User: The target is thiamine phosphate synthase from Sphingobacterium, possibly just one domain of it.

Target sequence: MGSITAILPGHLLDNEHEVLLTLFESGLDDLYFRREMTREEILYVYEHIPPHFHNRLILPLAAAQWRHETGFKRYHVKEKQRGVEGLYFEQEEIGDYRFSTAIHGYSAVKTLNDRYEMILVSPLFNSVSKSDYTAMAASERMKFENSSDSIRKIGLGGISLERIIQFPEILQSFDGIALMSGLWQVEDIHATFLKIRKLWKGI

Starting binder, an 80-residue minibinder: MSLAEQARELIREFKRRLVRRYGDNVRIIFAIASEEPDGSREFLLVFLIRLPDGSEERVTLNIYIDPDGNMTVKTNGDYF

Computed backbone of the complex, before any changes:
């Protein structure tokens, strides 16, 4: 069945460390630290998240400057950063790292090299608060569904418990889902995650 | 000029300046770049300098080039 990725907001969550450990123990597959991070914050993550969860962590690309201190191997390349992500990784090590990126239209997939392990296909649903942030057209979404590409396709944008219940057909062709406000801006994060996991694994 | 070509030129130029001040014990260890739709560009360059006492110093440059080509450089110390 498909994976679940959580995308952290720019600010710290209340009891973030404990929340993250609870989610990992409950089967969260990937966690993307979508925030500006200092060296000290990256080292805190390294020291306080148990090592057996480290392969589930996705850091912002700039954090790769400290990759030798942490051993983290997975980095997210923002759309505006594509094409230069390997500029100064030392050549002998470049194959050790895996990348993810957000993709808003299918034509951009052709520009990705084989180090890209997954794409966040966005946005799947309209944003309530951003009128200029509308869902990807169905015709464009179908290009991802009909693709023979082997890259993992993770649906992103407006995914919540309610939308999984109401629109499972939009999600069923994806290799995973990615959650942001639909996971973090709820009364009970852990209970919500377990419900989402049960429903998503049943699709 | 492509984003990658400009990054390489900036690396060459700032490495040259550091080598002038600190000698041949300067190497680039990380670089990334991005470009906004308006054509402005942003670069992060990280060099290591091996000092005479055997310690290493990290030099970080944040470089912004606006659409008109005006360059702003911010560093983590006085290295130039």
């Amino acid at each position: 069945m498909g994976s679940i990725t959580a995308i952290l907001p720019g600010h710290l969550l209340d009891n973030e460390h404990e929340v993250l450990l609870t989610l990992f123990e409950s089967g969260l597959d990937d966690l993307y630290f979508r925030r500006e991070m200092t060296r000290e914050e990256i080292l805190y993550v390294y020291e306080h998240i148990p090592p057996h969860f480290h392969n589930r962590l996705i850091l912002p690309l700039a954090a790769a400057q400290w990759r030798h201190e942490t051993g983290f191997k997975r980095y997210h390349v923002k759309e505006k950063q594509r094409g230069v992500e390997g500029l100064y990784f030392e050549q002998e090590e470049i194959g050790d790292y895996r990348f993810s990126t957000a993709i808003h239209g299918y034509s951009a997939v052709k520009t990705l090299n084989d180090r890209y392990e997954m794409i966040l296909v966005s946005p799947l649903f309209n944003s309530v608060s951003k009128s200029d942030y509308t869902a990807m057209a169905a015709s464009e979404r179908m290009k991802f569904e009909n693709s023979s590409d082997s890259i993992r396709k993770i649906g992103l944008g407006g995914i919540s418990l309610e939308r999984i219940i109401q629109f499972p057909e939009i999600l069923q062709s994806f290799d995973g889902i990615a959650l942001m406000s639909g996971l973090w801006q709820v009364e009970d994060i852990h209970a919500t995650f377990l419900k989402i996991r049960k429903l998503w694994k049943g699709i | 000029m492509s984003l990658a070509e400009q990054a390489r030129e900036l690396i060459r130029e700032f490495k040259r300046r550091l080598v002038r001040r600190y000698g041949d014990n300067v190497r680039i260890i990380f670089a990334i770049a991005s470009e906004e739709p308006d054509g402005s560009r942003e670069f992060l360059l990280v060099f290591l300098i091996r000092l005479p006492d055997g310690s290493e110093e990290r030099v970080t440059l944040n470089i912004y080039i606006d659409p008109d080509g005006n360059m702003t450089v911010k560093t983590n110390g006085d290295y130039f």

How does it sit?

Reply: The structures and binding effects here are all computed predictions, and none comes from an experiment. The binder's first strand, from R27 to E36, lies along target residues L61 to Q65 and K80 to E90. Its middle is largely hydrophobic, with salt bridges at the ends: binder R27 to target E90, and binder E36 to target K80. The binder's first helix meets target V84, L87 and Y88, while its third strand reaches Q65 and W66. This design is the current lead.

User: Binder L3, in the first helix, rests against target V84. How would you rate L3->Y?

Reply: Neutral for binding, most likely, so the lead stays. The tyrosine keeps V84 and hydrogen-bonds to the target's R82 backbone. Binder I29 gains a backbone hydrogen bond to target R67, but binder R58 loses its bond to Q65, so the changes may cancel.

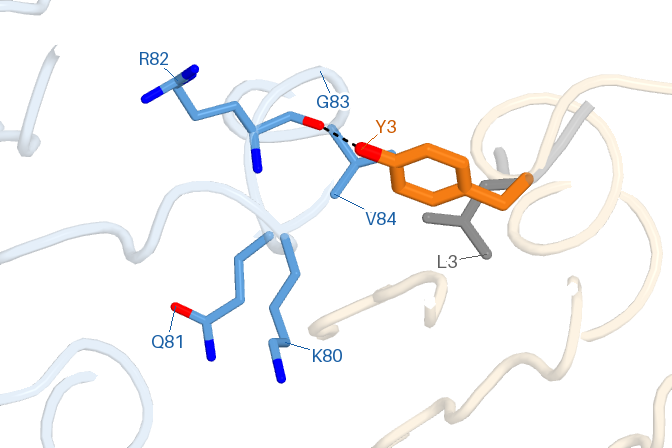
L3->Y near target R82 and V84, with the old side chain gray, the new one orange and target residues blue. Only one of the repeated predictions is pictured each time, with dashes for its possible hydrogen bonds; some don't hold up in repeat predictions, and the text doesn't count them.

User: Next door, binder A4 only grazes target V84. Is A4->P better, worse or a tie?

Reply: Worse, by prediction, and the variant has no reliable placement on the target. Proline lacks a backbone NH and may disturb the start of the helix.

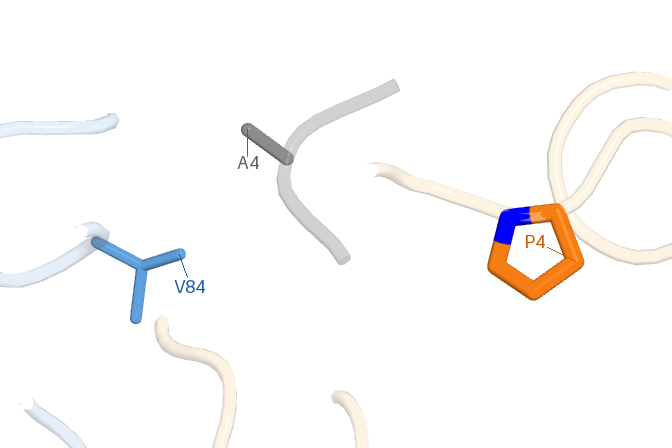
A4->P overlaid on the earlier pose, beside target V84.

User: Binder R58, on the third strand, hydrogen-bonds to target Q65 and leans on W66. Is R58->V an upgrade or a downgrade?

Reply: A predicted downgrade, with no trustworthy binding arrangement. Valine probably lacks the reach and hydrogen-bond donors this spot calls for.

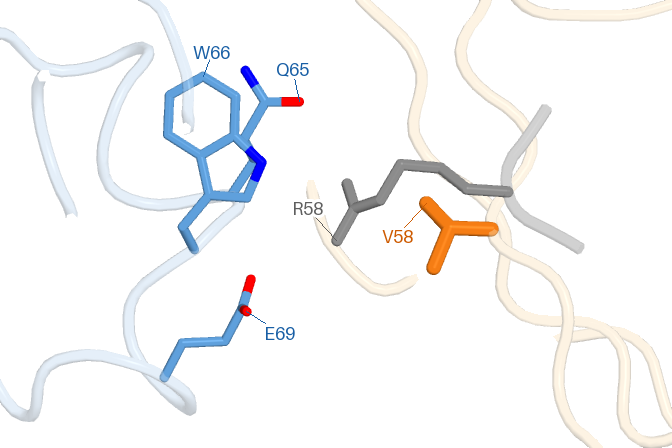
R58->V with target Q65, W66 and E69.

User: Binder I32, in the first strand, sits against target L61 and A62. Would I32->M leave binding unaffected?

Reply: No, predicted binding rises sharply, and this becomes the current lead. Methionine keeps both partners. Binder F30 now also reaches target L61 and Y88, and the I29 backbone bonds to target R67, though binder I11 loses Y88. A flexible, unbranched hydrophobic side chain may let the strand settle more closely.

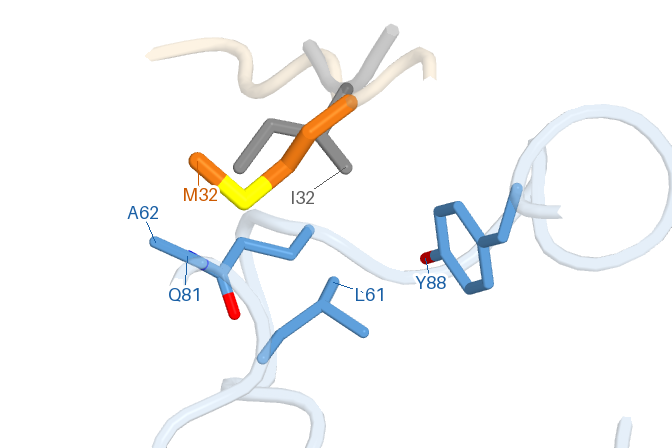
I32->M among target L61, A62, Q81 and Y88.

User: Binder E35 shares a backbone-to-backbone hydrogen bond with target K80. Does E35->P compromise binding relative to the current lead?

Reply: Yes, it is expected to. Proline still touches K80, but the bond disappears, binder S34 lets go of K80 and Q81, and binder A31 loses L87. Proline's ring probably leaves the backbone unable to pair here.

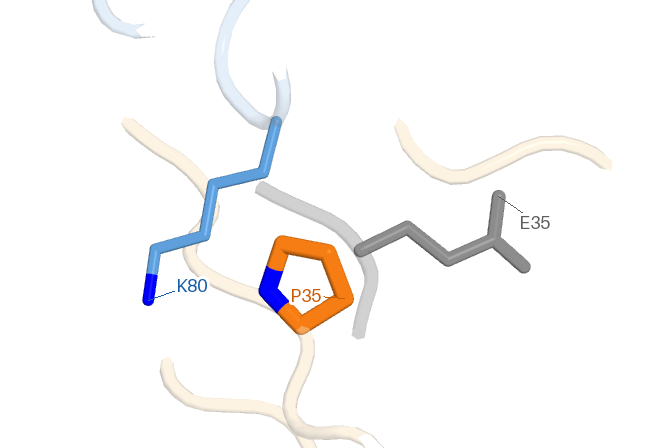
E35->P beside target K80.

User: Binder F30 nestles among target L61, A62, A64, Q65, Y88 and F89. How does F30->L rate?

Reply: Very harmful, most likely. Leucine retains only A62, Q65 and Y88. Farther off, the binder loses its S34 contact with Q81, its E35 bond to K80 and its R58 contact with W66. The pocket seems to need the breadth of an aromatic ring.

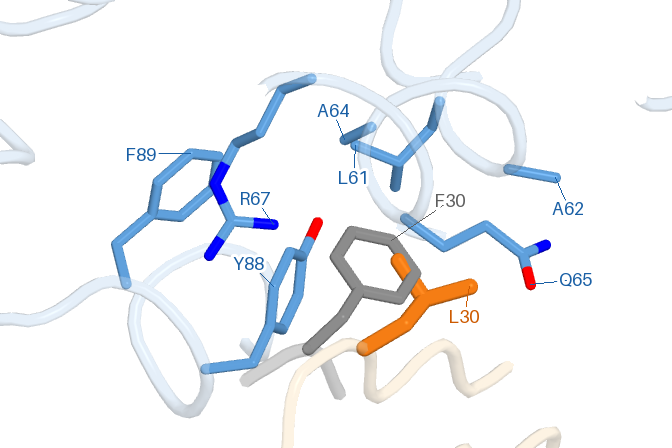
F30->L among target L61, A62, A64, Q65, Y88 and F89.

User: In the current lead, binder I28 just brushes target E90. Would you tag I28->E better, worse or tie?

Reply: Much worse, as modelled. Glutamate also just brushes E90, so the contacts don't explain the drop. Repulsion between the two acids is one possibility.

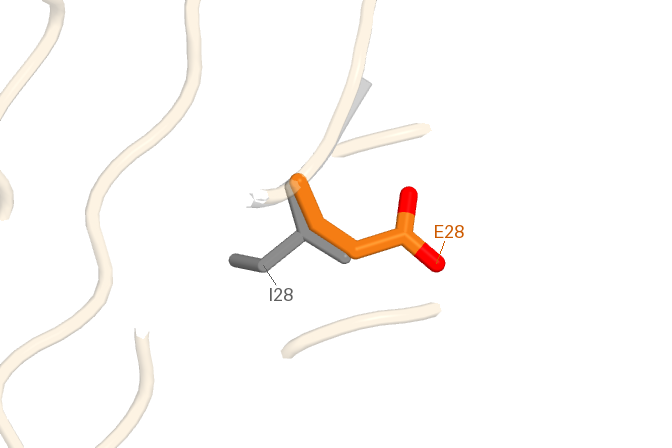
Close-up of I28->E, with no target residue near enough to draw.

User: Back to binder R58, bonded to the backbone of target Q65 and lying against W66. Is R58->Y an upgrade or a downgrade?

Reply: A large predicted downgrade. Tyrosine makes no lasting contact with the target. Taken with valine, this suggests that bulk cannot replace arginine's flexible reach and positively charged tip.

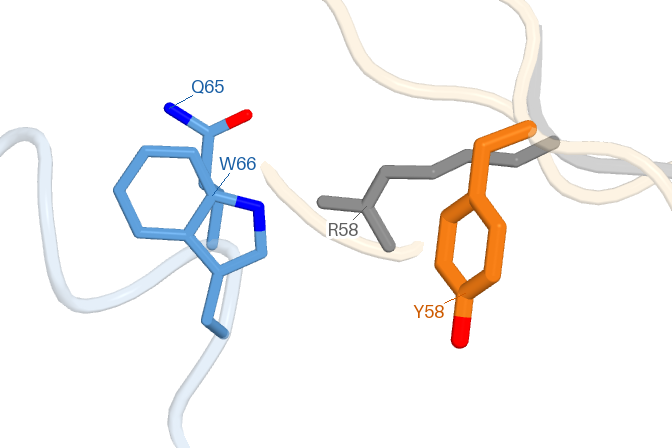
R58->Y near target Q65 and W66.

User: Binder S34 fits against target K80 and Q81. Is it true that S34->D leaves binding unchanged?

Reply: No, computed binding falls steeply. Aspartate hardly meets either residue, and the neighbouring E35 backbone bond to K80 goes, although binder I28 picks up target Y88. Despite the nearby lysine, this spot may be too snug for a larger, charged group.

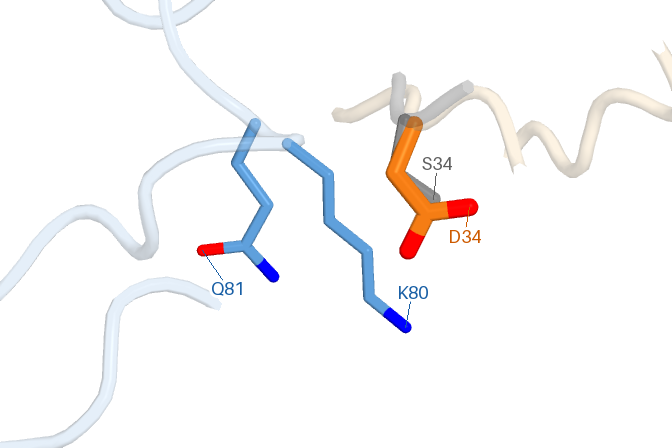
S34->D with target K80 and Q81.

User: Binder A7, in the first helix, lightly touches target L87. Does A7->E compromise binding?

Reply: Yes, severely in the prediction, which finds no dependable way to seat the binder. A charge is probably unwelcome beside that hydrophobic leucine.

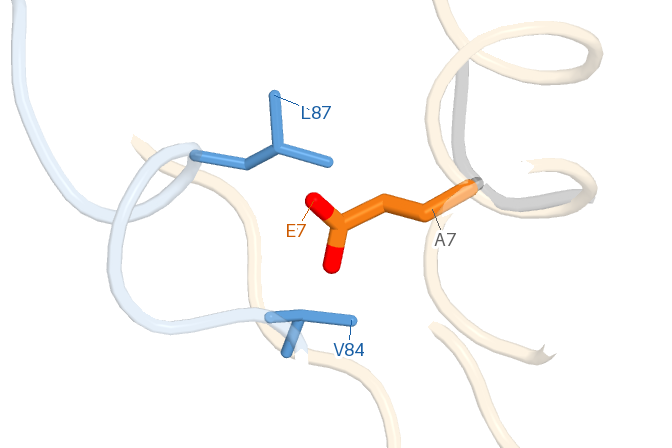
A7->E overlaid on the earlier pose, near target V84 and L87.

User: Binder V46, on the second strand, contacts target Q65. How would you rate V46->A?

Reply: Strongly harmful, most likely. Alanine has no consistent target contact, and the binder also loses the R27 salt bridge, the A31 contact with L87 and the S34 contact with Q81. Valine may brace the first strand as well as filling space by Q65.

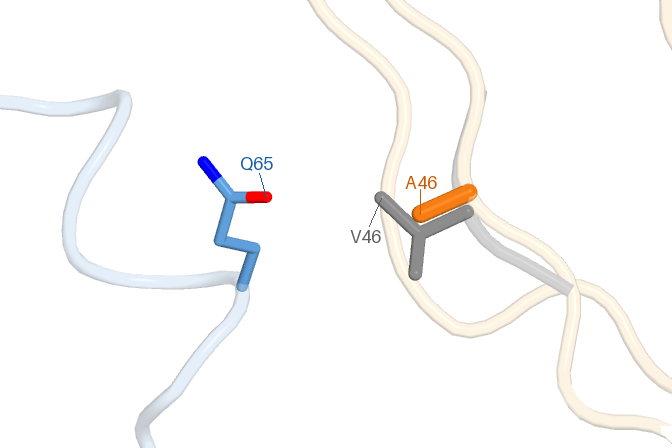
V46->A beside target Q65.

User: Binder R27 forms that salt bridge, with target E90. Is R27->Y better, worse or a tie?

Reply: Predicted to be worse. Tyrosine finds no stable partner on the target, so it probably gives up the charge pairing for nothing in return.

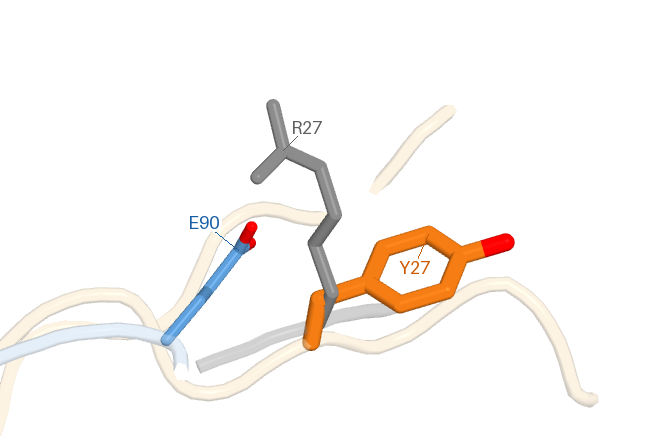
R27->Y near target E90.

User: Binder A31 lies against target L87. Would A31->W be an upgrade or a downgrade?

Reply: A major downgrade, the predictions say. Tryptophan touches both V84 and L87, but binder R8 loses L87, F30 loses L61 and A33 loses V84. The big ring likely wedges the surfaces apart.

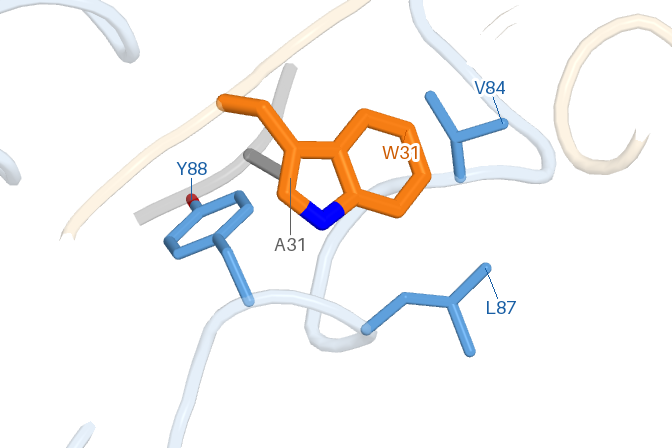
A31->W with target V84, L87 and Y88.

User: Return to binder F30, in its pocket between the target's L61 to Q65 stretch and Y88 and F89. Would F30->V leave binding unaffected?

Reply: No, expected binding drops a long way, and no convincing complex emerges. Like leucine, valine is hydrophobic but apparently too small to span the pocket.

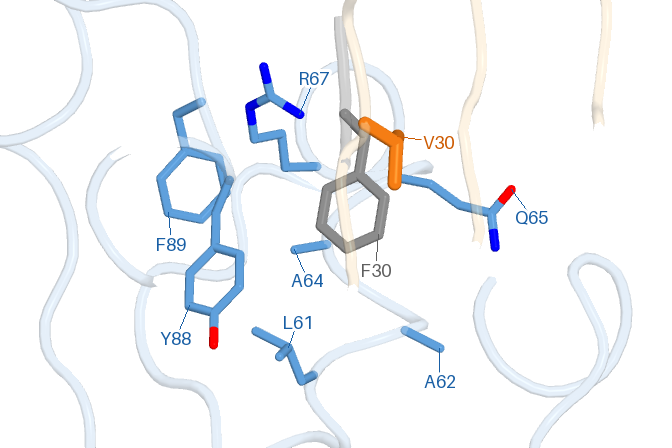
F30->V overlaid on the earlier pose, among target L61, A62, Q65, Y88 and F89.

User: Binder I28 still only skims target E90. Does I28->F compromise binding?

Reply: No, it is a predicted improvement and becomes the current lead, on top of I32->M. Phenylalanine settles against target Y88, F89 and E90. That added surface seems to outweigh losing the R27 salt bridge, the A31 contact with L87 and the R58 contact with W66.

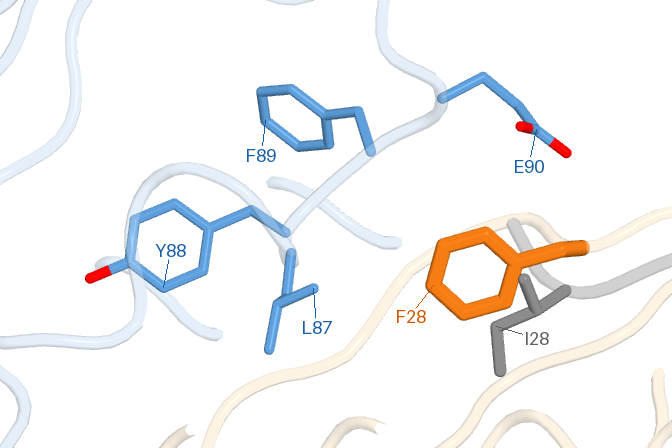
I28->F beside target Y88, F89 and E90.

User: Binder M32 now touches target L61, A62 and Y88. How do you rate M32->K?

Reply: Very harmful, most likely, and the binder's position becomes uncertain. Lysine is long and flexible too, but it would presumably bury a charge in a hydrophobic patch that accepts isoleucine and prefers methionine.

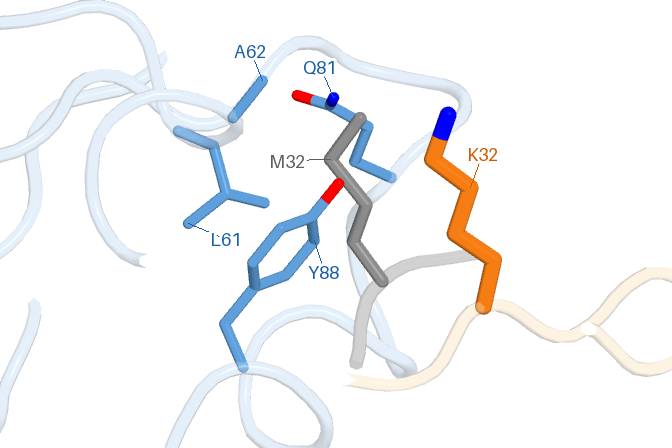
M32->K among target L61, A62, Q81 and Y88.

User: Binder F28 rests on target Y88, F89 and E90. Is F28->N better, worse or a tie?

Reply: A predicted tie, so the lead is unchanged. Asparagine makes only glancing contact with E90 and binder F30 loses Y88, but the R27 salt bridge returns, perhaps compensating. An aromatic ring is therefore not essential here, and the poor result with glutamate probably reflects its charge more than its polarity.

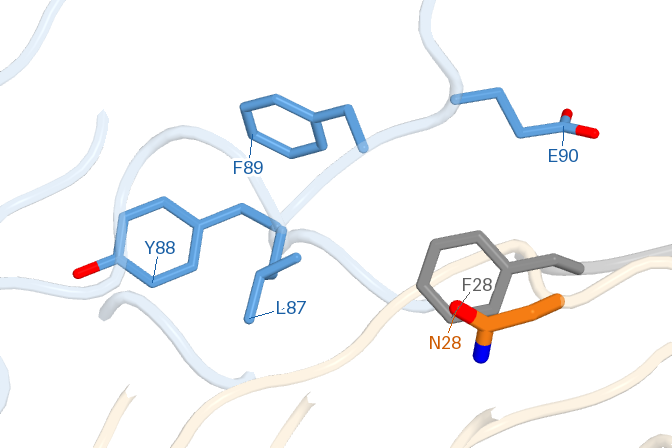
F28->N beside target Y88, F89 and E90.

User: Which design comes out best overall?

Reply: The one carrying I32->M and I28->F, which is predicted to bind far better than the start, with a confidently modelled interface.

Its sequence: MSLAEQARELIREFKRRLVRRYGDNVRFIFAMASEEPDGSREFLLVFLIRLPDGSEERVTLNIYIDPDGNMTVKTNGDYF

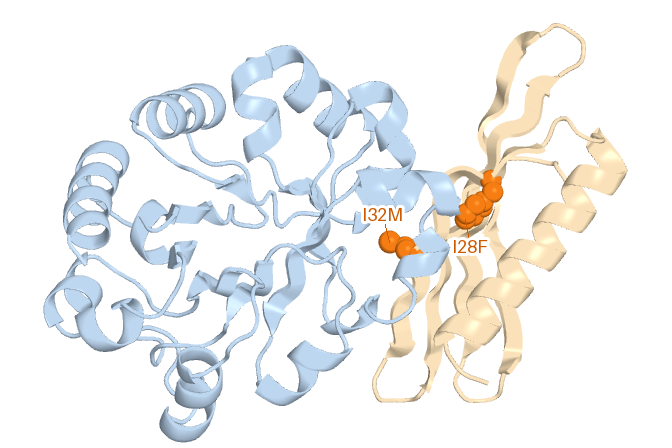
The whole final complex, with the target pale blue, the binder pale orange and the side chains that differ from the start as orange spheres.

User: What does this target want from a binder?

Reply: The predictions favor a strand with a hydrophobic centre: a broad aromatic like F30 in the pocket running from target L61 to F89, and a flexible, uncharged M32 against L61, A62 and Y88. Binder position 28 does well with phenylalanine or with neutral asparagine, which leaves the R27 salt bridge to E90 in place.

They also favor small residues at binder 31 and 34, and backbone hydrogen bonds from binder I29, A31 and E35 to target R67, Y88 and K80. Around the edge, binder V46 supports the contact with Q65, E36 pairs with K80, and R58 bonds to the Q65 backbone and, in the final design, pairs with E69.

The predictions argue against acids at binder 7, 28 and 34, lysine at 32, proline at 4 or 35, a bulky ring at 31, shrinking F30 or V46, and trading R27 for tyrosine or R58 for tyrosine or valine.